Reading a nanobody's interface with SdhE through its substitutions

The target is FAD assembly factor SdhE: MLPLKQSEEALKDKRRLRWACRRGMLELDVLFEPFVDQAYDELSEEQKAVFRRLITCDDPDLFAWFMGHQKCEDEELAEMIRFMLSRVKV

The starting nanobody, numbered sequentially along its chain, is: EVQLVESGGGLVQPGGSLRLSCAASGFTPEELAQYWVRQAPGKGLEWVATISLSPDEKYYVDSVKGRFTISRDNAKKSLYLQMNSLRAEDTAVYYCARLGLILDEGLGYYELGIYRGQGTLVTVSS

The two are predicted to dock like this:
């Protein structure tokens, strides 16, 4: 049985959110897990809702967006992706 | 400290080939994705190719599929881009980049970073 995706409402629970951020693809895990631990609680409620929606997306889409393989057409998700990447050291 | 240095650029005629190299120090490249981006004159950055760690897969922008091959040598901590059948529109500064984890020995945890080199110029022209 494949793991079920978390609903957006269930992700309001921080424990479920943190578990959903463990994708099994290392590149995604290292982006999401620190963000949830270090930045999520400081987001506005609107930003939190966007992040929870982002987490419900499939791994191939997430990877393509974060790596720049494809443009994310959802402007709210795209803004969150840019914000998450801006917090990564360069 | 993390250092990425690209090499292998130059002037080449259409239809020609070049092999770009990227040498890295200061992290374990086989652990995370490594990739190439390019910037043509007057344009923004364009993603070219990625080699992921887990799963170990290769990805290419449509315009280079079948002509470019990304590869890596984990023992040498090196990333490569073999470019064949070059076209004028491939003219750009090519940058290697990677996601990297750095262990902070004094703190006992990892920091995530995006690292990019200074670039190597590829000019495809008659």
């Amino acid at each position: 049985m494949l793991p079920l995706k978390q609903s957006e409402e269930a992700l309001k629970d921080k424990r479920r959110l943190r578990w959903a951020c463990r994708r099994g693809m290392l590149e995604l895990d290292v982006l999401f897990e620190p963000f949830v631990d270090q930045a999520y609680d400081e987001l506005s409620e609107e930003q939190k809702a966007v992040f929870r929606r982002l987490i419900t997306c499939d791994d191939p889409d997430l990877f393509a967006w974060f790596m720049g393989h494809q443009k994310c057409e959802d402007e709210e998700l795209a803004e969150m992706i840019r914000f998450m990447l801006s917090r990564v050291k360069v | 400290e993390v250092q990425l240095v690209e090499s292998g650029g130059g002037l080449v005629q259409p239809g020609g080939s070049l092999r770009l190299s990227c040498a890295a120090s200061g992290f374990t490249p086989e652990e995370l994705a490594q990739y190439w981006v390019r910037q043509a004159p007057g344009k923004g950055l364009e993603w070219v190719a990625t080699i992921s760690l887990s799963p170990d897969e290769k990805y290419y922008v449509d315009s280079v599929k079948g002509r470019f091959t990304i590869s890596r040598d984990n023992a040498k901590k090196s990333l490569y881009l073999q470019m064949n059948s070059l076209r004028a529109e491939d003219t750009a500064v090519y940058y290697c980049a990677r996601l990297g984890l750095i262990l902070d020995e004094g703190l006992g945890y990892y920091e995530l970073g995006i690292y990019r080199g200074q670039g190597t110029l590829v000019t495809v022209s008659s």

Every structure and outcome here comes from a computer model, and none has been measured.

Does Thr50→Tyr/Ile114→Phe in the nanobody do anything to binding at all?

Result: Yes, it greatly weakens predicted binding, so the starting design remains the reference, the best so far. There, Thr50 in CDR2 hydrogen-bonds to target His69, and Ile114 in CDR3 rests against target Val88. The variant cannot be placed reliably on SdhE. Either aromatic ring may be too bulky, but their effects cannot be separated.

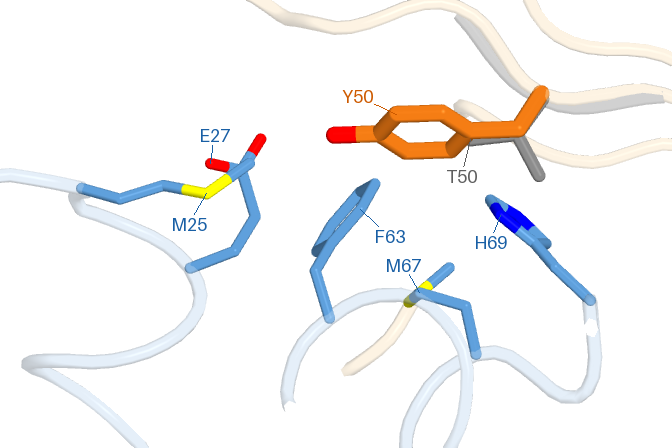
Thr50→Tyr overlaid on the reference pose, with the old side chain gray, the new one orange, and target Met25, Glu27, Phe63, Met67 and His69 blue. Throughout, dashed lines are the polar contacts of just the one model drawn; some don't hold up in repeat predictions, and the text doesn't count them.

Is it true that Leu112→Tyr/Ile114→Gly binds more poorly than the reference?

Result: Yes, it is predicted to bind far more poorly. Binder Leu112 nestles against target Val30, Leu31 and Val88, and both substituted residues originally form backbone hydrogen bonds with target Lys89. No dependable pose emerges, perhaps because tyrosine crowds that hydrophobic patch while glycine removes packing beside it.

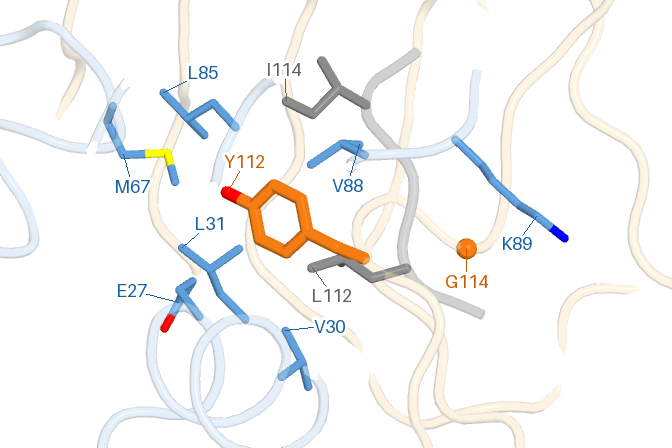
Leu112→Tyr/Ile114→Gly, with target residues including Val30, Leu31, Val88 and Lys89.

Should I worry that Tyr35→Phe might wreck binding?

Result: Yes, binding is predicted to worsen. Tyr35 in CDR1 lies against target Met67. Phenylalanine keeps the ring, yet the pose becomes uncertain. The missing hydroxyl seems to matter, although the contacts do not show why.

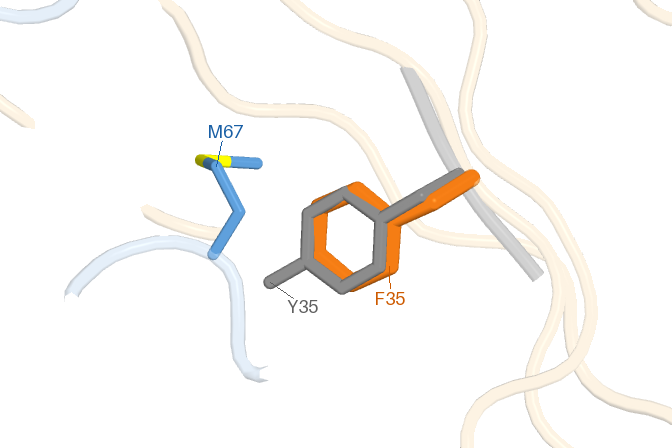
Tyr35→Phe beside target Met67.

Does Pro29→Asp show enhanced affinity over the reference?

Result: Yes, predicted affinity is greatly enhanced, and this design becomes the reference. Pro29 in CDR1 has no consistent target contact, and aspartate only grazes target Leu26. A backbone hydrogen bond from binder Leu53 to target Glu27 even disappears. Contacts do not explain the gain; removing proline's rigid ring may let the loop settle better.

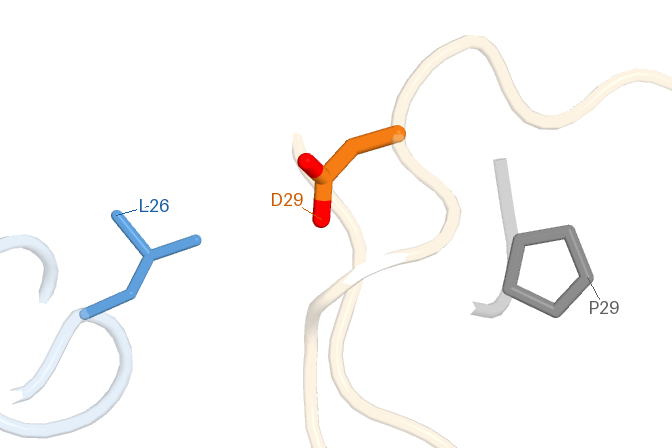
Pro29→Asp near target Leu26, with the earlier binder overlaid on the new pose.

Is Lys58→Arg an upgrade over the reference?

Result: No, it is a sideways move in predicted binding, and Lys58 stays. Neither residue makes a lasting target contact from this CDR2 position, and the positive charge is conserved.

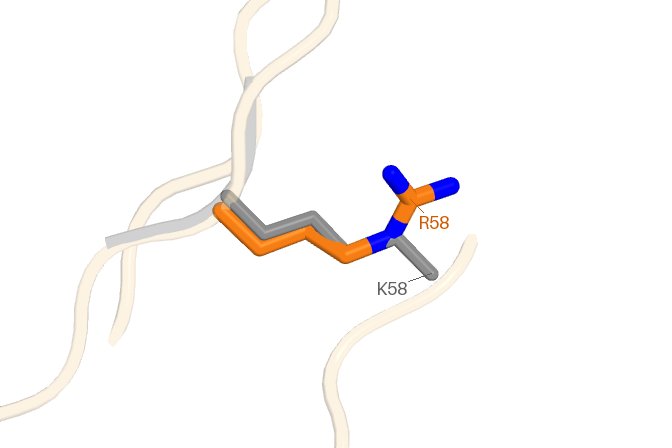
Lys58→Arg, with no target residue close enough to draw.

Does Ala33→Ile have any effect on binding?

Result: Yes, it sharply weakens modelled binding. In the reference, Ala33 in CDR1 sits against target Glu27 and Phe63, and its backbone hydrogen-bonds to that glutamate. Isoleucine leaves no trustworthy pose, suggesting there is too little room for a branched side chain.

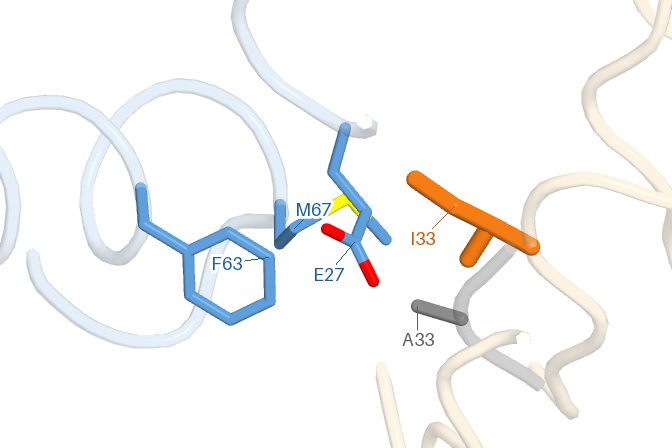
Ala33→Ile among target Glu27, Phe63 and Met67.

Would a colleague be justified in suspecting that Pro55→Ala binds more poorly than the reference?

Result: No, it is predicted to bind more strongly, and Ala55 joins Asp29 in the reference. Pro55 in CDR2 leans on target Met25, which alanine only brushes. Elsewhere, however, binder Trp47 gains a hydrogen bond to target His69, binder Ser52 gains one to target Glu27, and binder Ala33 meets target Met67. A less constrained loop may seat its neighbours better.

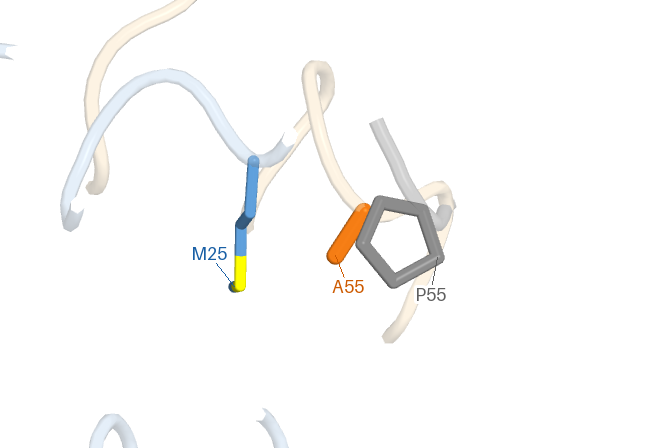
Pro55→Ala beside target Met25.

Is there reason to fear that Ala55→Gly spoils binding?

Result: Yes, binding is expected to become much worse. The light touch on target Met25 goes, as do hydrogen bonds from binder Ser52 and Ser54 to target Glu27 and Leu26, respectively. Binder Ala33 also leaves target Met67, and new contacts from binder Leu53, Ile102 and Tyr109 do not compensate. Alanine may be the useful middle ground between stiff proline and floppy glycine.

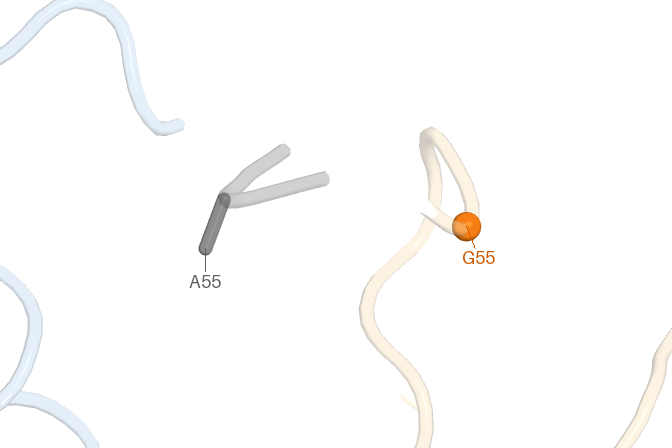
Ala55→Gly, with the earlier binder overlaid on the new pose and no target residue near enough to draw.

Does Tyr115→Asp improve affinity over the reference?

Result: No, computed affinity is greatly diminished. Tyr115 in CDR3 only skims target Lys89, yet with aspartate the model finds no convincing pose. So light a contact hardly explains the loss; the ring may support the nanobody's own structure.

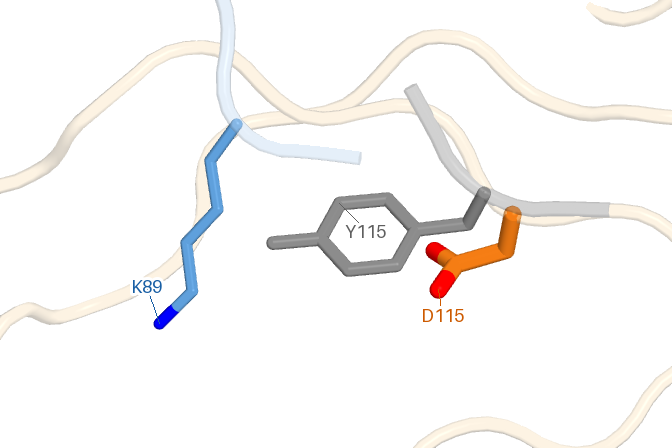
Tyr115→Asp near target Lys89.

Is Leu107→Ser/Ile114→Gly an upgrade for binding?

Result: No, it is a predicted downgrade. Position 107 in CDR3 has no stable target contact before or after. Binder Gly114 keeps the backbone hydrogen bond with target Lys89 but loses isoleucine's packing against target Val88. That loss is a plausible cause, though the serine could contribute.

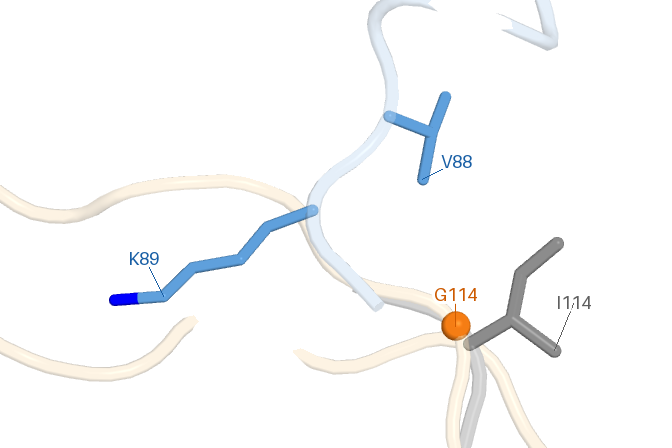
Ile114→Gly beside target Val88 and Lys89.

Does Leu99→Phe/Ile114→Leu change binding at all?

Result: Yes, predicted binding falls steeply. In CDR3, position 99 trades target Glu27 for Met67 and Val88, while position 114 shifts from target Val88 to Val90 and keeps its backbone bond. Binder Leu32 picks up target Val30, and binder Ser54 loses its hydrogen bond to target Leu26. Both substitutions stay hydrophobic, so shape probably matters too.

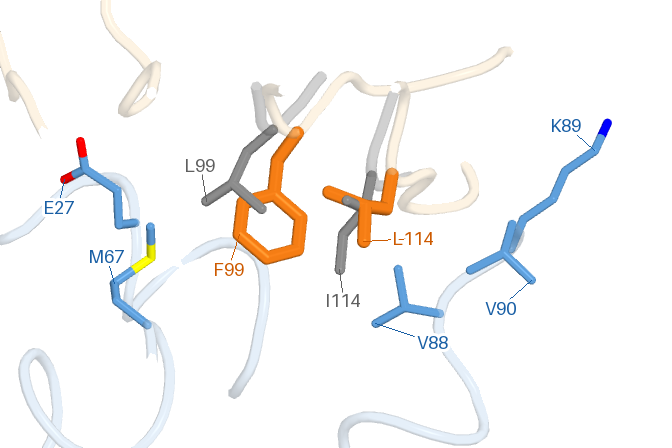
Leu99→Phe/Ile114→Leu with target Glu27, Met67, Val88, Lys89 and Val90.

Is it true that Tyr35→Gln/Leu99→Ile binds less well than the reference?

Result: Yes, far less well by prediction, with no reliable pose. Glutamine removes the ring that meets target Met67, and isoleucine moves the branch point of the side chain that meets target Glu27. Either could disturb the fit.

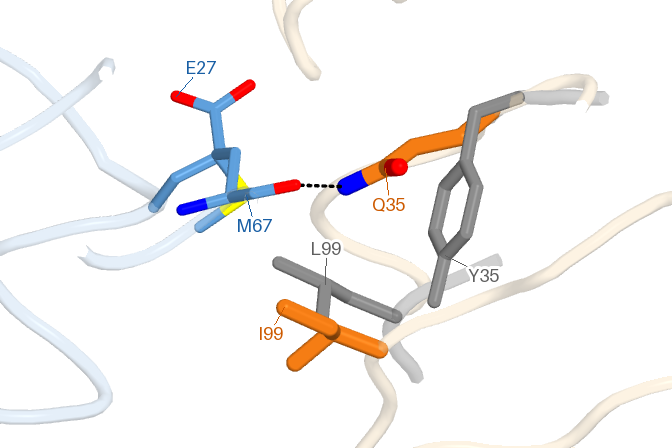
Tyr35→Gln/Leu99→Ile with target Glu27 and Met67.

Should I be worried about binding with Gly100→Ala/Glu105→Leu?

Result: No, the pair is predicted to enhance it, and both enter the reference. Neither CDR3 position keeps a target contact, before or after. Binder Ser54 now packs against target Leu26 instead of hydrogen-bonding to its backbone. The contacts offer no clear explanation; the benefit may come through loop shape, and neither substitution can take sole credit.

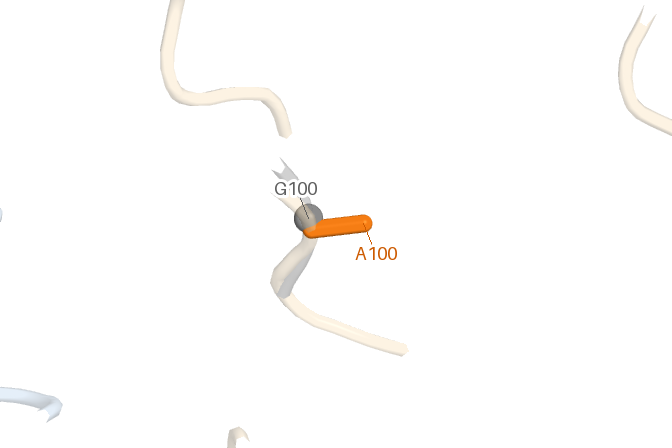
Gly100→Ala, with no target residue within drawing range.

Does Leu112→Tyr/Gly113→Leu show higher affinity than the reference?

Result: No, predicted affinity is much lower, and the pose is unresolved. Binder Leu112 normally fits against target Val30, Leu31 and Val88, while binder Gly113 lightly touches target Val88 and Lys89. Added bulk at either position might disrupt the backbone pairing with that lysine.

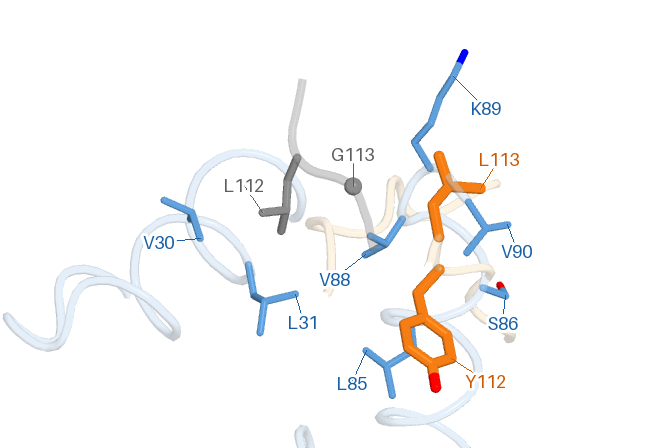
Leu112→Tyr/Gly113→Leu overlaid on the reference pose, with target residues including Val30, Leu31, Val88 and Lys89.

Is Glu31→Ile/Leu112→Trp a step up from the reference?

Result: No, it is a large step down in modelled binding, with no credible pose. Glu31 in CDR1 only grazes target Leu26 and Glu27, whereas binder Leu112 occupies the hydrophobic patch. Every design with an aromatic residue at 112 has fared badly, which suggests crowding, but each carries a second substitution.

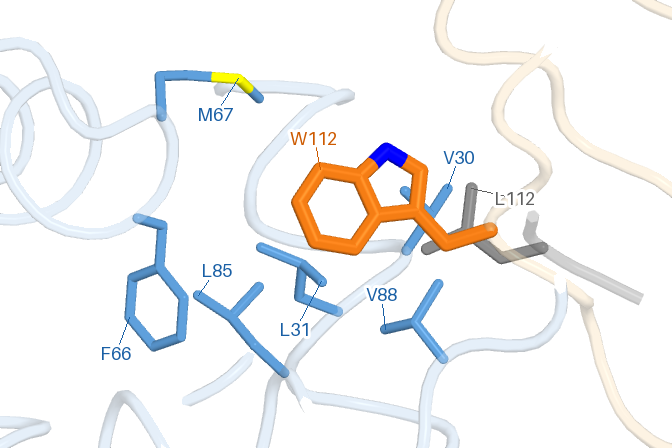
Leu112→Trp among target Val30, Leu31, Phe66, Met67, Leu85 and Val88.

Does Leu32→Asp make any difference to binding?

Result: Yes, it is predicted to weaken it severely. Leu32 in CDR1 lies against target Leu26 and Glu27, and the variant has no settled pose. Aspartate probably sacrifices hydrophobic packing while bringing a negative charge near the glutamate.

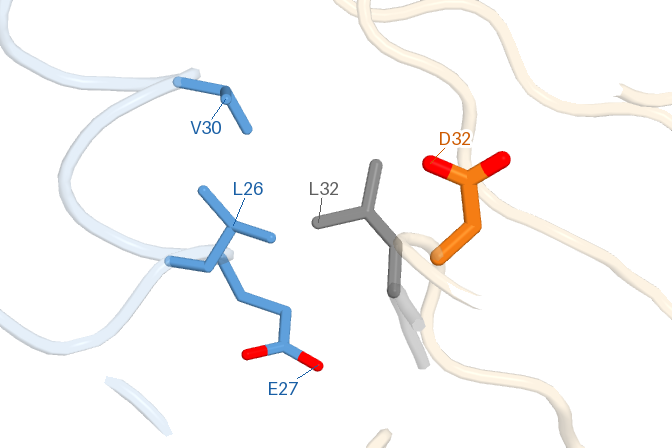
Leu32→Asp overlaid on the reference pose, with target Leu26, Glu27 and Val30.

Does Leu99→Asp, as a colleague might suspect, bind more poorly than the reference?

Result: Yes, predicted binding is far poorer, and the binder's placement is uncertain. Binder Leu99 also rests against target Glu27, so lost packing and charge repulsion are again plausible causes.

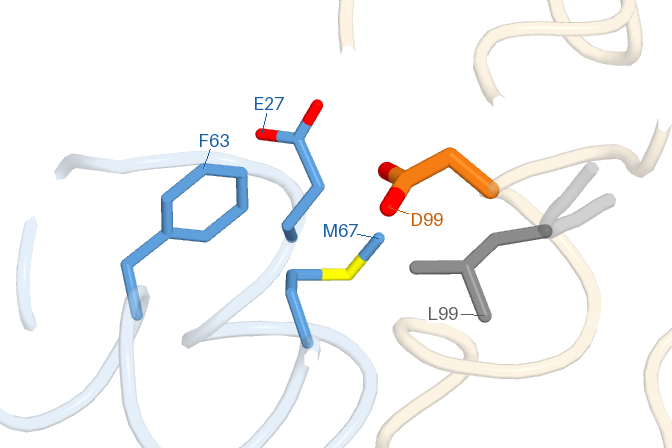
Leu99→Asp with target Glu27, Phe63 and Met67.

The best design overall carries Pro29→Asp/Pro55→Ala/Gly100→Ala/Glu105→Leu. Its interface is modelled with confidence, and it is predicted to bind far better than the start.

Its sequence is: EVQLVESGGGLVQPGGSLRLSCAASGFTDEELAQYWVRQAPGKGLEWVATISLSADEKYYVDSVKGRFTISRDNAKKSLYLQMNSLRAEDTAVYYCARLALILDLGLGYYELGIYRGQGTLVTVSS

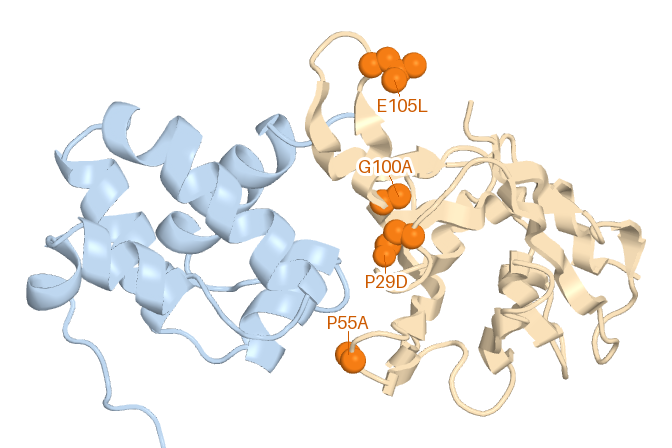
The whole final complex, with SdhE pale blue, the nanobody pale orange, and side chains that differ from the start as orange spheres.

What does SdhE want from a binder? Around target Leu26 and Glu27, the predictions favor leucines at binder positions 32 and 99 and a small alanine at 33, with binder Ser52 and Ser54 hydrogen-bonding to the glutamate. Target Met67 is better served by tyrosine than phenylalanine at binder position 35. Binder Trp47, Thr50 and Tyr59 meet target His69, though none is tested alone.

In CDR3, the favored designs keep aliphatic Leu101, Leu112 and Ile114 against the patch formed by target Val30, Leu31 and Val88, along with backbone hydrogen bonds to target Lys89. The predictions argue against extra bulk at snug positions, aspartate in place of binder Leu32, Leu99 or Tyr115, and glycine at 55. They favor preserving the central contacts and adjusting the surrounding binder loops, with Asp29, Ala55 and the Ala100/Leu105 pair.